The starting design is an antibody Fv directed at the bacterial quinol monooxygenase YgiN.

The target: MITHRSRCGLVGMIVEYIRYRVPAERQAEFVPAYARAARALDAAPECEGYELSRCVEDPAAYVLRIRWTSAEGHLRGFRTGPHFPAFFREIRPYVNDIEEMRHYTPTEVTATP

The starting design: VH: QVQLQESGPGLVKPSETLSLTCTVSGFLVSKYSHHWVRQAPGKGLEWLGVIALYDLYDYNTPFTSRLTISVDTSKNQFSLKLSSVTAADTAVYYCARSEDWAFSHWGQGTLVTVSS VL: EIVLTQSPDFQSVTPKEKVTITCRASQSVSTKLHWYQQKPDQSPKLLIKHASTLHSGIPSRFSGSGSGTDFTLTINSLEAEDAATYYCQQEQKSHPTFGQGTKLEIK

Predicted starting complex, target first:
Amino acid sequence: MITHRSRCGLVGMIVEYIRYRVPAERQAEFVPAYARAARALDAAPECEGYELSRCVEDPAAYVLRIRWTSAEGHLRGFRTGPHFPAFFREIRPYVNDIEEMRHYTPTEVTATP
Amino acid sequence: QVQLQESGPGLVKPSETLSLTCTVSGFLVSKYSHHWVRQAPGKGLEWLGVIALYDLYDYNTPFTSRLTISVDTSKNQFSLKLSSVTAADTAVYYCARSEDWAFSHWGQGTLVTVSS
Amino acid sequence: EIVLTQSPDFQSVTPKEKVTITCRASQSVSTKLHWYQQKPDQSPKLLIKHASTLHSGIPSRFSGSGSGTDFTLTINSLEAEDAATYYCQQEQKSHPTFGQGTKLEIK
Repeated sequence: MITHRSRCGLVGMIVEYIRYRVPAERQAEFVPAYARAARALDAAPECEGYELSRCVEDPAAYVLRIRWTSAEGHLRGFRTGPHFPAFFREIRPYVNDIEEMRHYTPTEVTATP
Repeated sequence: QVQLQESGPGLVKPSETLSLTCTVSGFLVSKYSHHWVRQAPGKGLEWLGVIALYDLYDYNTPFTSRLTISVDTSKNQFSLKLSSVTAADTAVYYCARSEDWAFSHWGQGTLVTVSS
Repeated sequence: EIVLTQSPDFQSVTPKEKVTITCRASQSVSTKLHWYQQKPDQSPKLLIKHASTLHSGIPSRFSGSGSGTDFTLTINSLEAEDAATYYCQQEQKSHPTFGQGTKLEIK
């Protein structure tokens, strides 16, 4: 049902992927630092959810998946709002470990369990 | 060679916006974190803010409402805008590049005077 | 905010002497403390990074030590060109902050 996705908060939703390669000596602190950064995401109404995953095949590789209400909500709401500085301060040590940061529009190819 | 060079007006009136540009050469501006640091005459160093990869940024607490740092990758430049200036904003302004969050490269500095 | 307090504020020294400058942090900064030299009318120059690593191109008479809250910059056999103000800087937590500076004058 296409109309099931016509609610304002679901229309224009985007997914952001941030991929990291974290040197072994910094890995122990990476997840705890992101747990603290996630408090800023929890406080941000434009953030619909997030998941930080570690690559099974390559323990140095991580990906953060963030769902945003819209590109506008991310770029104008979160990035210019009061919670972004708190988020950035926690991830600041790992900024140079970022290999990719891109935003995607979900397609119709999806499945809800 | 890696170089950073500040440019902009040396005199700004109170309540107006201070605007500076840092032109970088010898590296791509998009590949490093870039900072603005200032020094009032006869005083110490004060960190203003950073713009990092992917436009990630942070500003020092006193400046959060007045400061904007941005990058222009097409010109290999980054910039500072500080709004609503007062005489307390008179300082030498430095642009700098960090490596491992140490300021390894600095511009020559430019004096900005806030005066009527 | 992490406050960095340097000692001394000012020191007049004779060339060839050993000079020690201290930096004390209000909270632990691990080894994420850096040292800069600033000569009159010049921009700061990075000397030591991560408490003890000499930056490229800096003379070996400069050295750094310490961790946690107490850090030392040492200049062995001081030269006249070392007349400058020296700053410590931390980057471990919160926003980067600088010490108030230590001015060295050469006799």

Every structure and every mutation's effect here is inferred from computer prediction, not measured. Numbering runs sequentially along each chain; H: and L: mark the binder's heavy and light chains, and target residues have no prefix.

The Fv sits against a largely helical surface. In CDR-H2, H:A52, H:L53 and H:L56 cover a nonpolar patch of F84, F88 and V95. H:Y54 lies against I98 and M101, H:Y57 against R79 and F84, and H:D58 forms a salt bridge with R89. Nearby, H:W101 and L:E91 meet R92, and L:H95 meets R89.

Is the H:Y54→T variant predicted to bind the target more strongly? No, it appears to bind far more weakly. Tyrosine covers I98 and M101 and makes a backbone hydrogen bond to R79. With threonine, no reliable complex emerges, perhaps because the short side chain cannot span that surface.

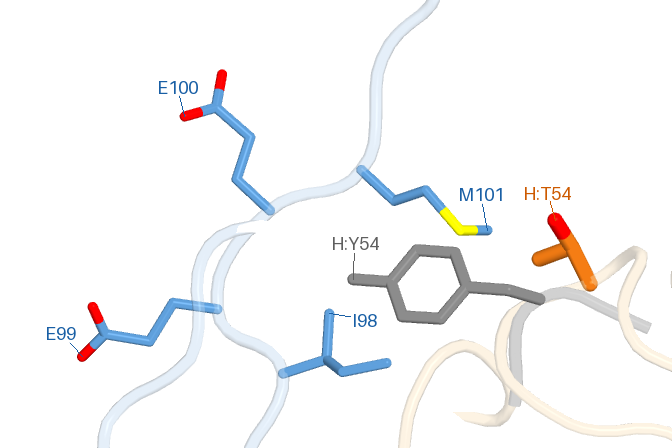
H:Y54→T beside target residues I98 to M101, with the old side chain gray, the new one orange and the target's residues blue. Throughout, dashed lines are the polar contacts of just the one model drawn; the text follows the consensus of the predictions, so the two can differ.

What is the binding consequence of H:Y54→N? Greatly reduced predicted binding. The Fv again has no dependable placement; a small polar amide is probably a poor substitute for a ring against I98 and M101.

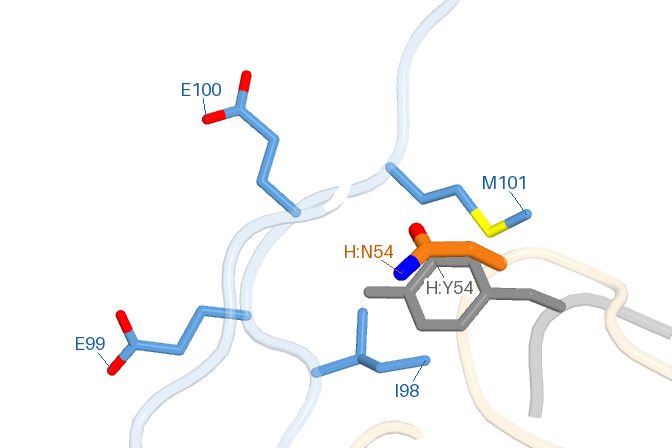
H:Y54→N beside target residues I98 to M101.

What does H:L56→R do to binding? It is predicted to impair it severely. Leucine nestles among F84, F88 and V95, whereas the arginine variant cannot be placed with confidence. Burying a charge among those nonpolar groups is likely costly.

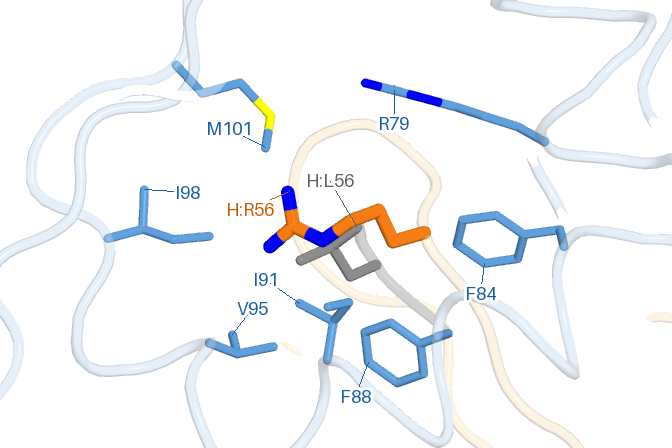
H:L56→R among target residues including F84, F88 and V95.

After H:Y57→L, how well is the Fv expected to bind? About as well as before. Tyrosine rests on R79 and F84 and hydrogen-bonds to the R79 backbone, while leucine only grazes F84. Those contacts seem dispensable here, but with no gain, tyrosine stays.

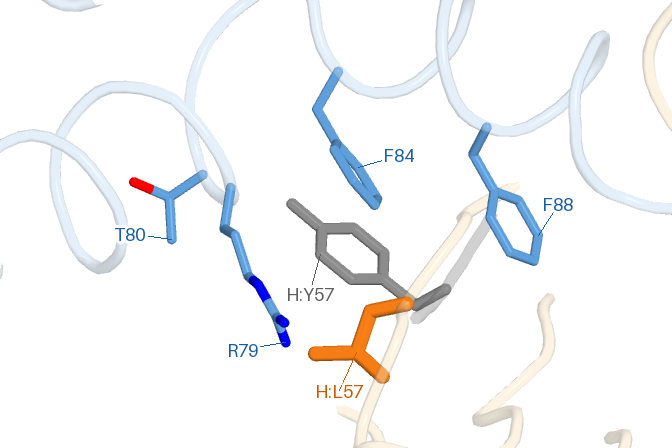
H:Y57→L with target residues R79, T80, F84 and F88.

What does H:V50→N do to predicted affinity? It lowers it sharply. This CDR-H2 valine only brushes F88, yet asparagine leaves the binding mode uncertain. So slight a contact hardly explains the loss; valine may also support the loop.

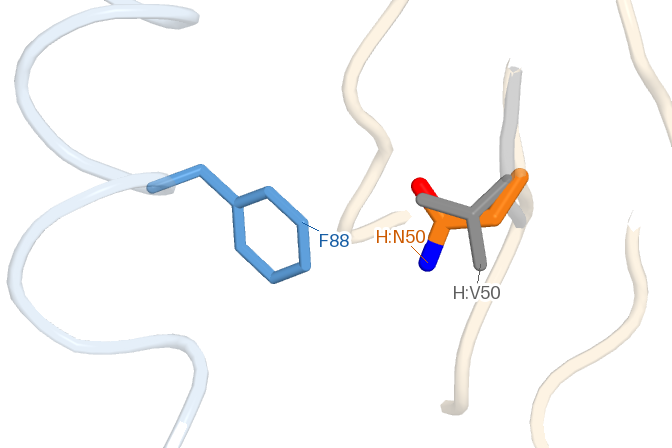
H:V50→N laid onto the earlier design's pose, beside target F88.

What is the expected affinity change for L:S94→T? None to speak of. Serine and threonine both skim R92 from CDR-L3, so the added methyl group apparently finds little to do.

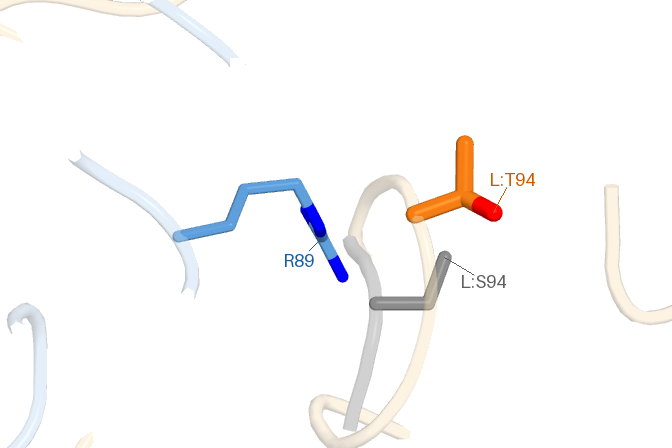
L:S94→T with target R89.

Is H:D55→W predicted to strengthen binding? No, it appears to weaken it greatly. Aspartate contributes a backbone hydrogen bond to R79, and the tryptophan variant has no convincing pose. A backbone contact says little about side-chain preference, though a bulky indole might disturb the loop. The starting design remains the current lead.

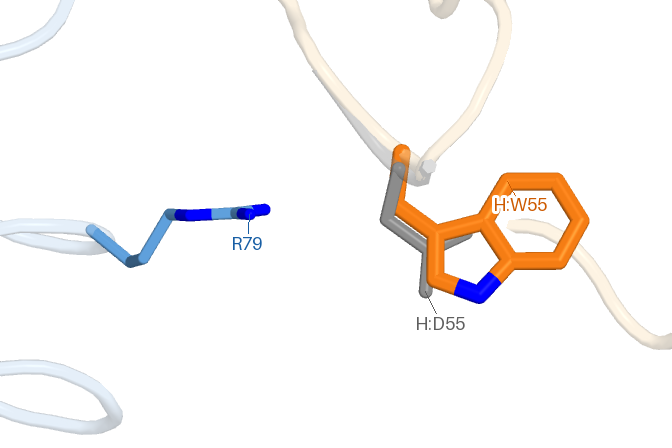
H:D55→W with target R79.

What follows for binding from H:L56→F? Enhanced binding, by prediction. Phenylalanine keeps leucine's contacts with F84, F88 and V95 and also reaches F87, I91, I98 and M101, while H:Y57 picks up P85. The larger ring seems to fill a hydrophobic pocket that leucine only partly occupies. This variant becomes the current lead.

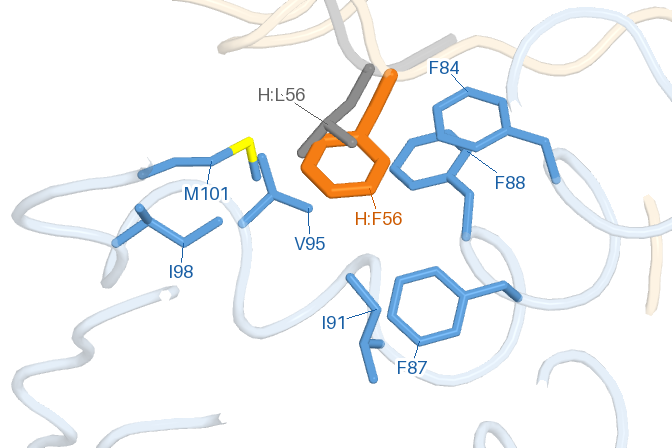
H:L56→F among target residues F84, F87, F88, I91, V95, I98 and M101.

What does H:L53→W do to the binding of this new lead? It impairs it in the model. Leucine, which now rests on N96, gives way to a ring that only glances off V95, N96 and I98. H:D55 gains a backbone hydrogen bond to R79, but H:D58 loses touch with P85. Tryptophan may be too large to settle here, and leucine stays.

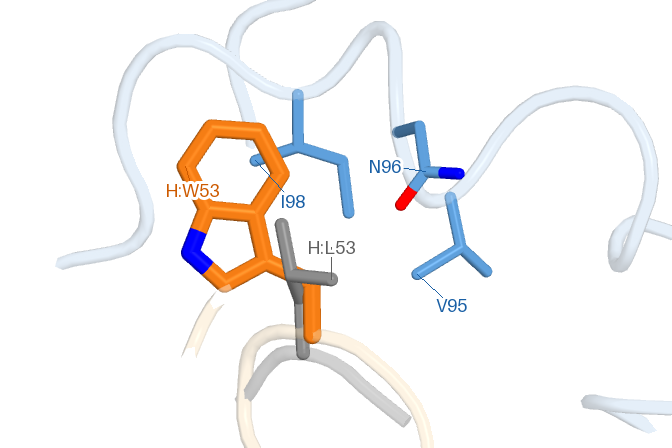
H:L53→W with target residues V95, N96 and I98.

After H:Y54→D, how well is the Fv expected to bind? Much less well than before. Without the ring on I98 and M101, there is no trustworthy pose. Aspartate offers little nonpolar surface, and nearby E99 and E100 may repel it.

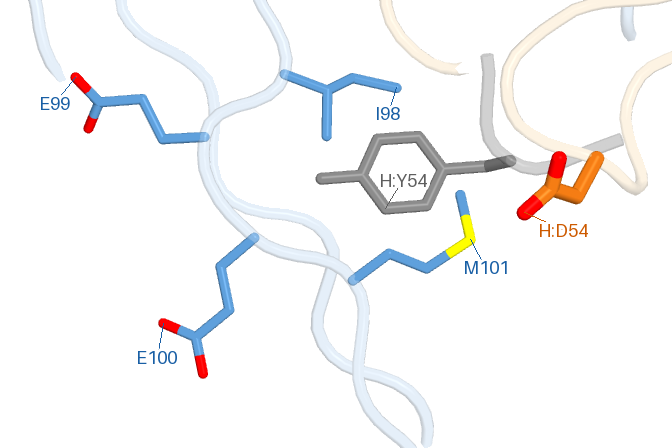
H:Y54→D laid onto the earlier design's pose, beside target residues I98 to M101.

What does H:S33→N do to computed affinity? It raises it. This CDR-H1 serine has no consistent contact with the target, whereas asparagine hydrogen-bonds to N96. The longer side chain presumably bridges a gap that serine cannot. The mutation joins H:L56→F in the current lead.

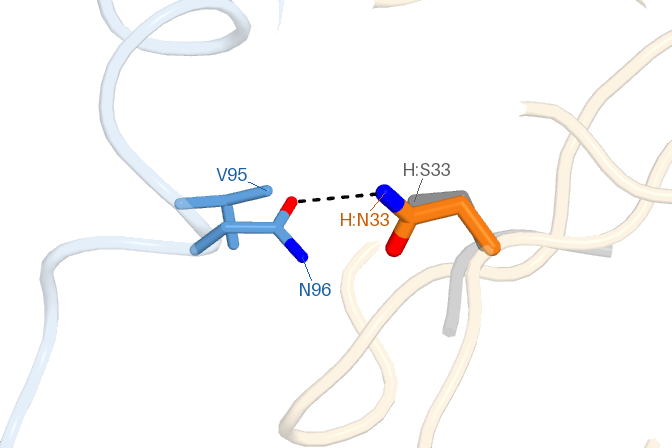
H:S33→N with target residues V95 and N96.

What affinity change is expected from H:Y54→L? A large decrease. Leucine retains the packing on I98 and M101 and the backbone hydrogen bond to R79, but lacks the hydrogen bond that tyrosine makes to the I98 backbone in the current lead. Nonpolar contact alone seems insufficient, although this step cannot separate the hydroxyl's role from the ring's.

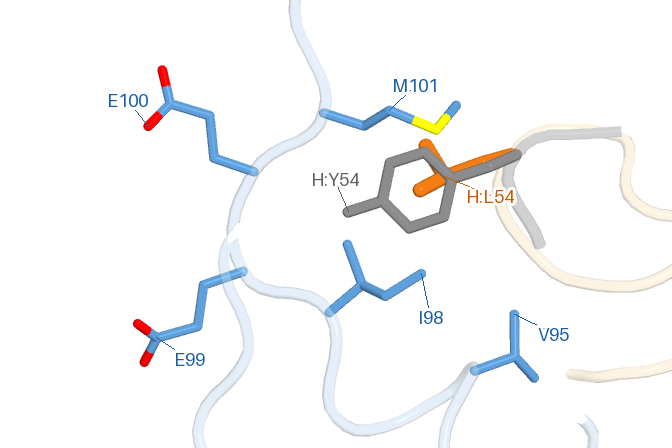
H:Y54→L with target residues V95 and I98 to M101.

Is the H:D58→I variant predicted to bind more tightly? No, it appears far weaker. Aspartate lies against P85 and F88 and pairs with R89; with isoleucine, the Fv finds no reliable position. Losing the salt bridge is the likely cause.

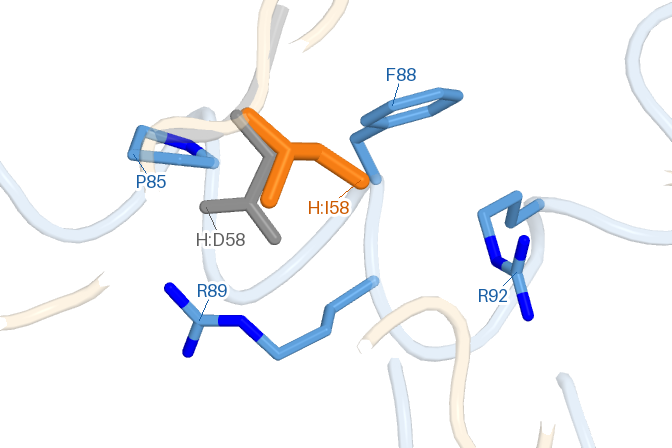
H:D58→I laid onto the earlier design's pose, with target residues P85, F88, R89 and R92.

How can the effect of H:V50→W be summed up? Sharply reduced predicted binding. Valine now sits against F88, and tryptophan yields no credible complex, possibly through crowding. Taken with the asparagine result, this suggests a site for something both small and nonpolar.

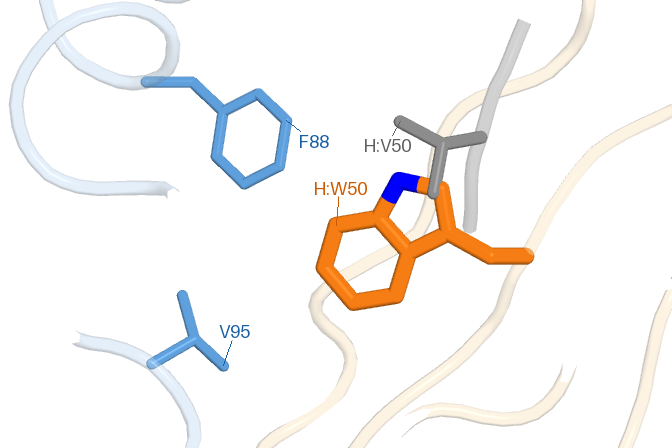
H:V50→W with target residues F88 and V95.

What does H:L53→I do to modelled binding? It leaves it essentially unchanged. Isoleucine touches V95 as well as N96, but H:Y54 loses its hydrogen bond to the I98 backbone. Gain and loss may cancel, and the current lead keeps leucine.

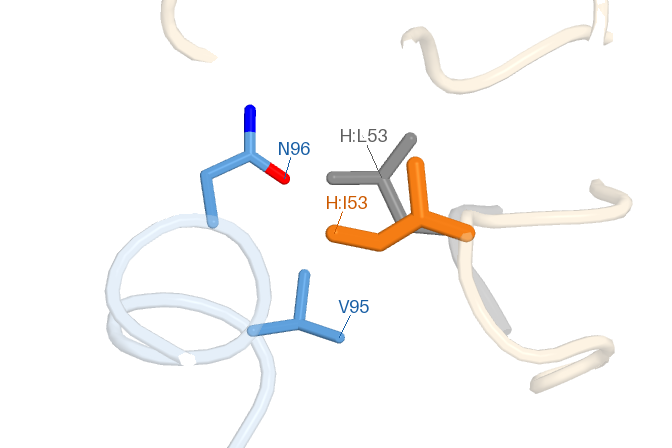
H:L53→I with target residues V95 and N96.

After L:P96→F, how well is the Fv predicted to bind? Better than before. This CDR-L3 proline makes no lasting contact with the target, while phenylalanine lies against R92. Aromatic rings pair well with arginine side chains, which may account for the gain. The mutation enters the current lead.

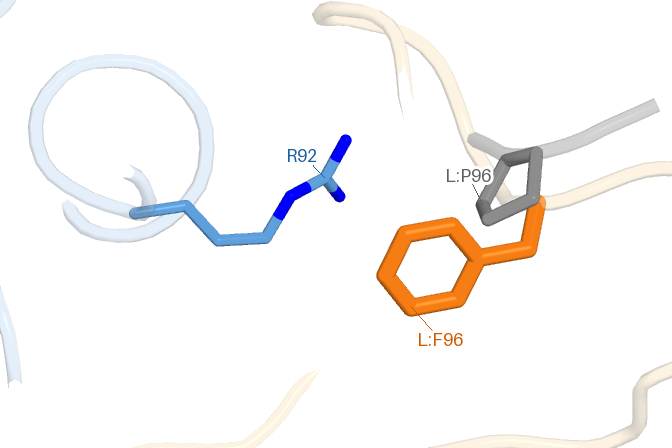
L:P96→F with target R92.

What does L:F96→K do to expected affinity? It lowers it steeply. The ring against R92 is gone, and the complex is no longer confidently placed. Lysine would bring a positive charge beside the arginine, probably replacing attraction with repulsion, and phenylalanine stays.

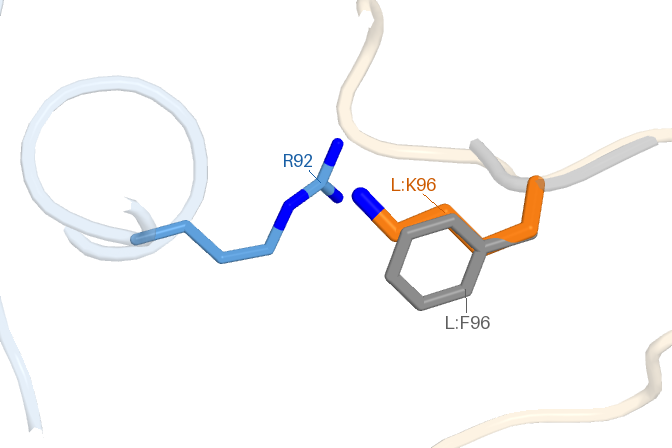
L:F96→K laid onto the earlier design's pose, beside target R92.

The best design overall is H:S33→N/H:L56→F/L:P96→F, predicted to bind far better than the start.

Its sequence: VH: QVQLQESGPGLVKPSETLSLTCTVSGFLVSKYNHHWVRQAPGKGLEWLGVIALYDFYDYNTPFTSRLTISVDTSKNQFSLKLSSVTAADTAVYYCARSEDWAFSHWGQGTLVTVSS VL: EIVLTQSPDFQSVTPKEKVTITCRASQSVSTKLHWYQQKPDQSPKLLIKHASTLHSGIPSRFSGSGSGTDFTLTINSLEAEDAATYYCQQEQKSHFTFGQGTKLEIK

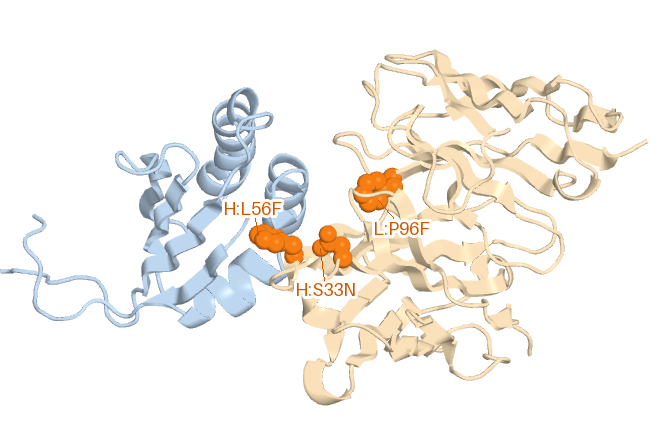
The whole final complex, with the target pale blue, the binder pale orange and the side chains of H:S33→N/H:L56→F/L:P96→F as orange spheres.

So what does YgiN want from a binder? The predictions favor a CDR-H2 that fills the hydrophobic patch around F84, F87, F88, I91 and V95, with an aromatic ring at H:56 and a small nonpolar residue at H:50 beside F88. They favor tyrosine at H:54, where it can both cover I98 and M101 and hydrogen-bond to the target backbone, and an acidic residue at H:58 opposite R89. Around that core, they reward an amide at H:33 that reaches N96 and an aromatic ring at L:96 against R92. H:W101, L:E91 and L:H95 also engage the two arginines, but no step tests them.

There appears to be some latitude for leucine at H:57, isoleucine at H:53 and threonine at L:94. The predictions disfavor positive charge at H:56 or L:96, tryptophan at H:50, H:53 or H:55, a polar amide at H:50, smaller substitutes for H:Y54, and trading the charge of H:D58 for a nonpolar side chain.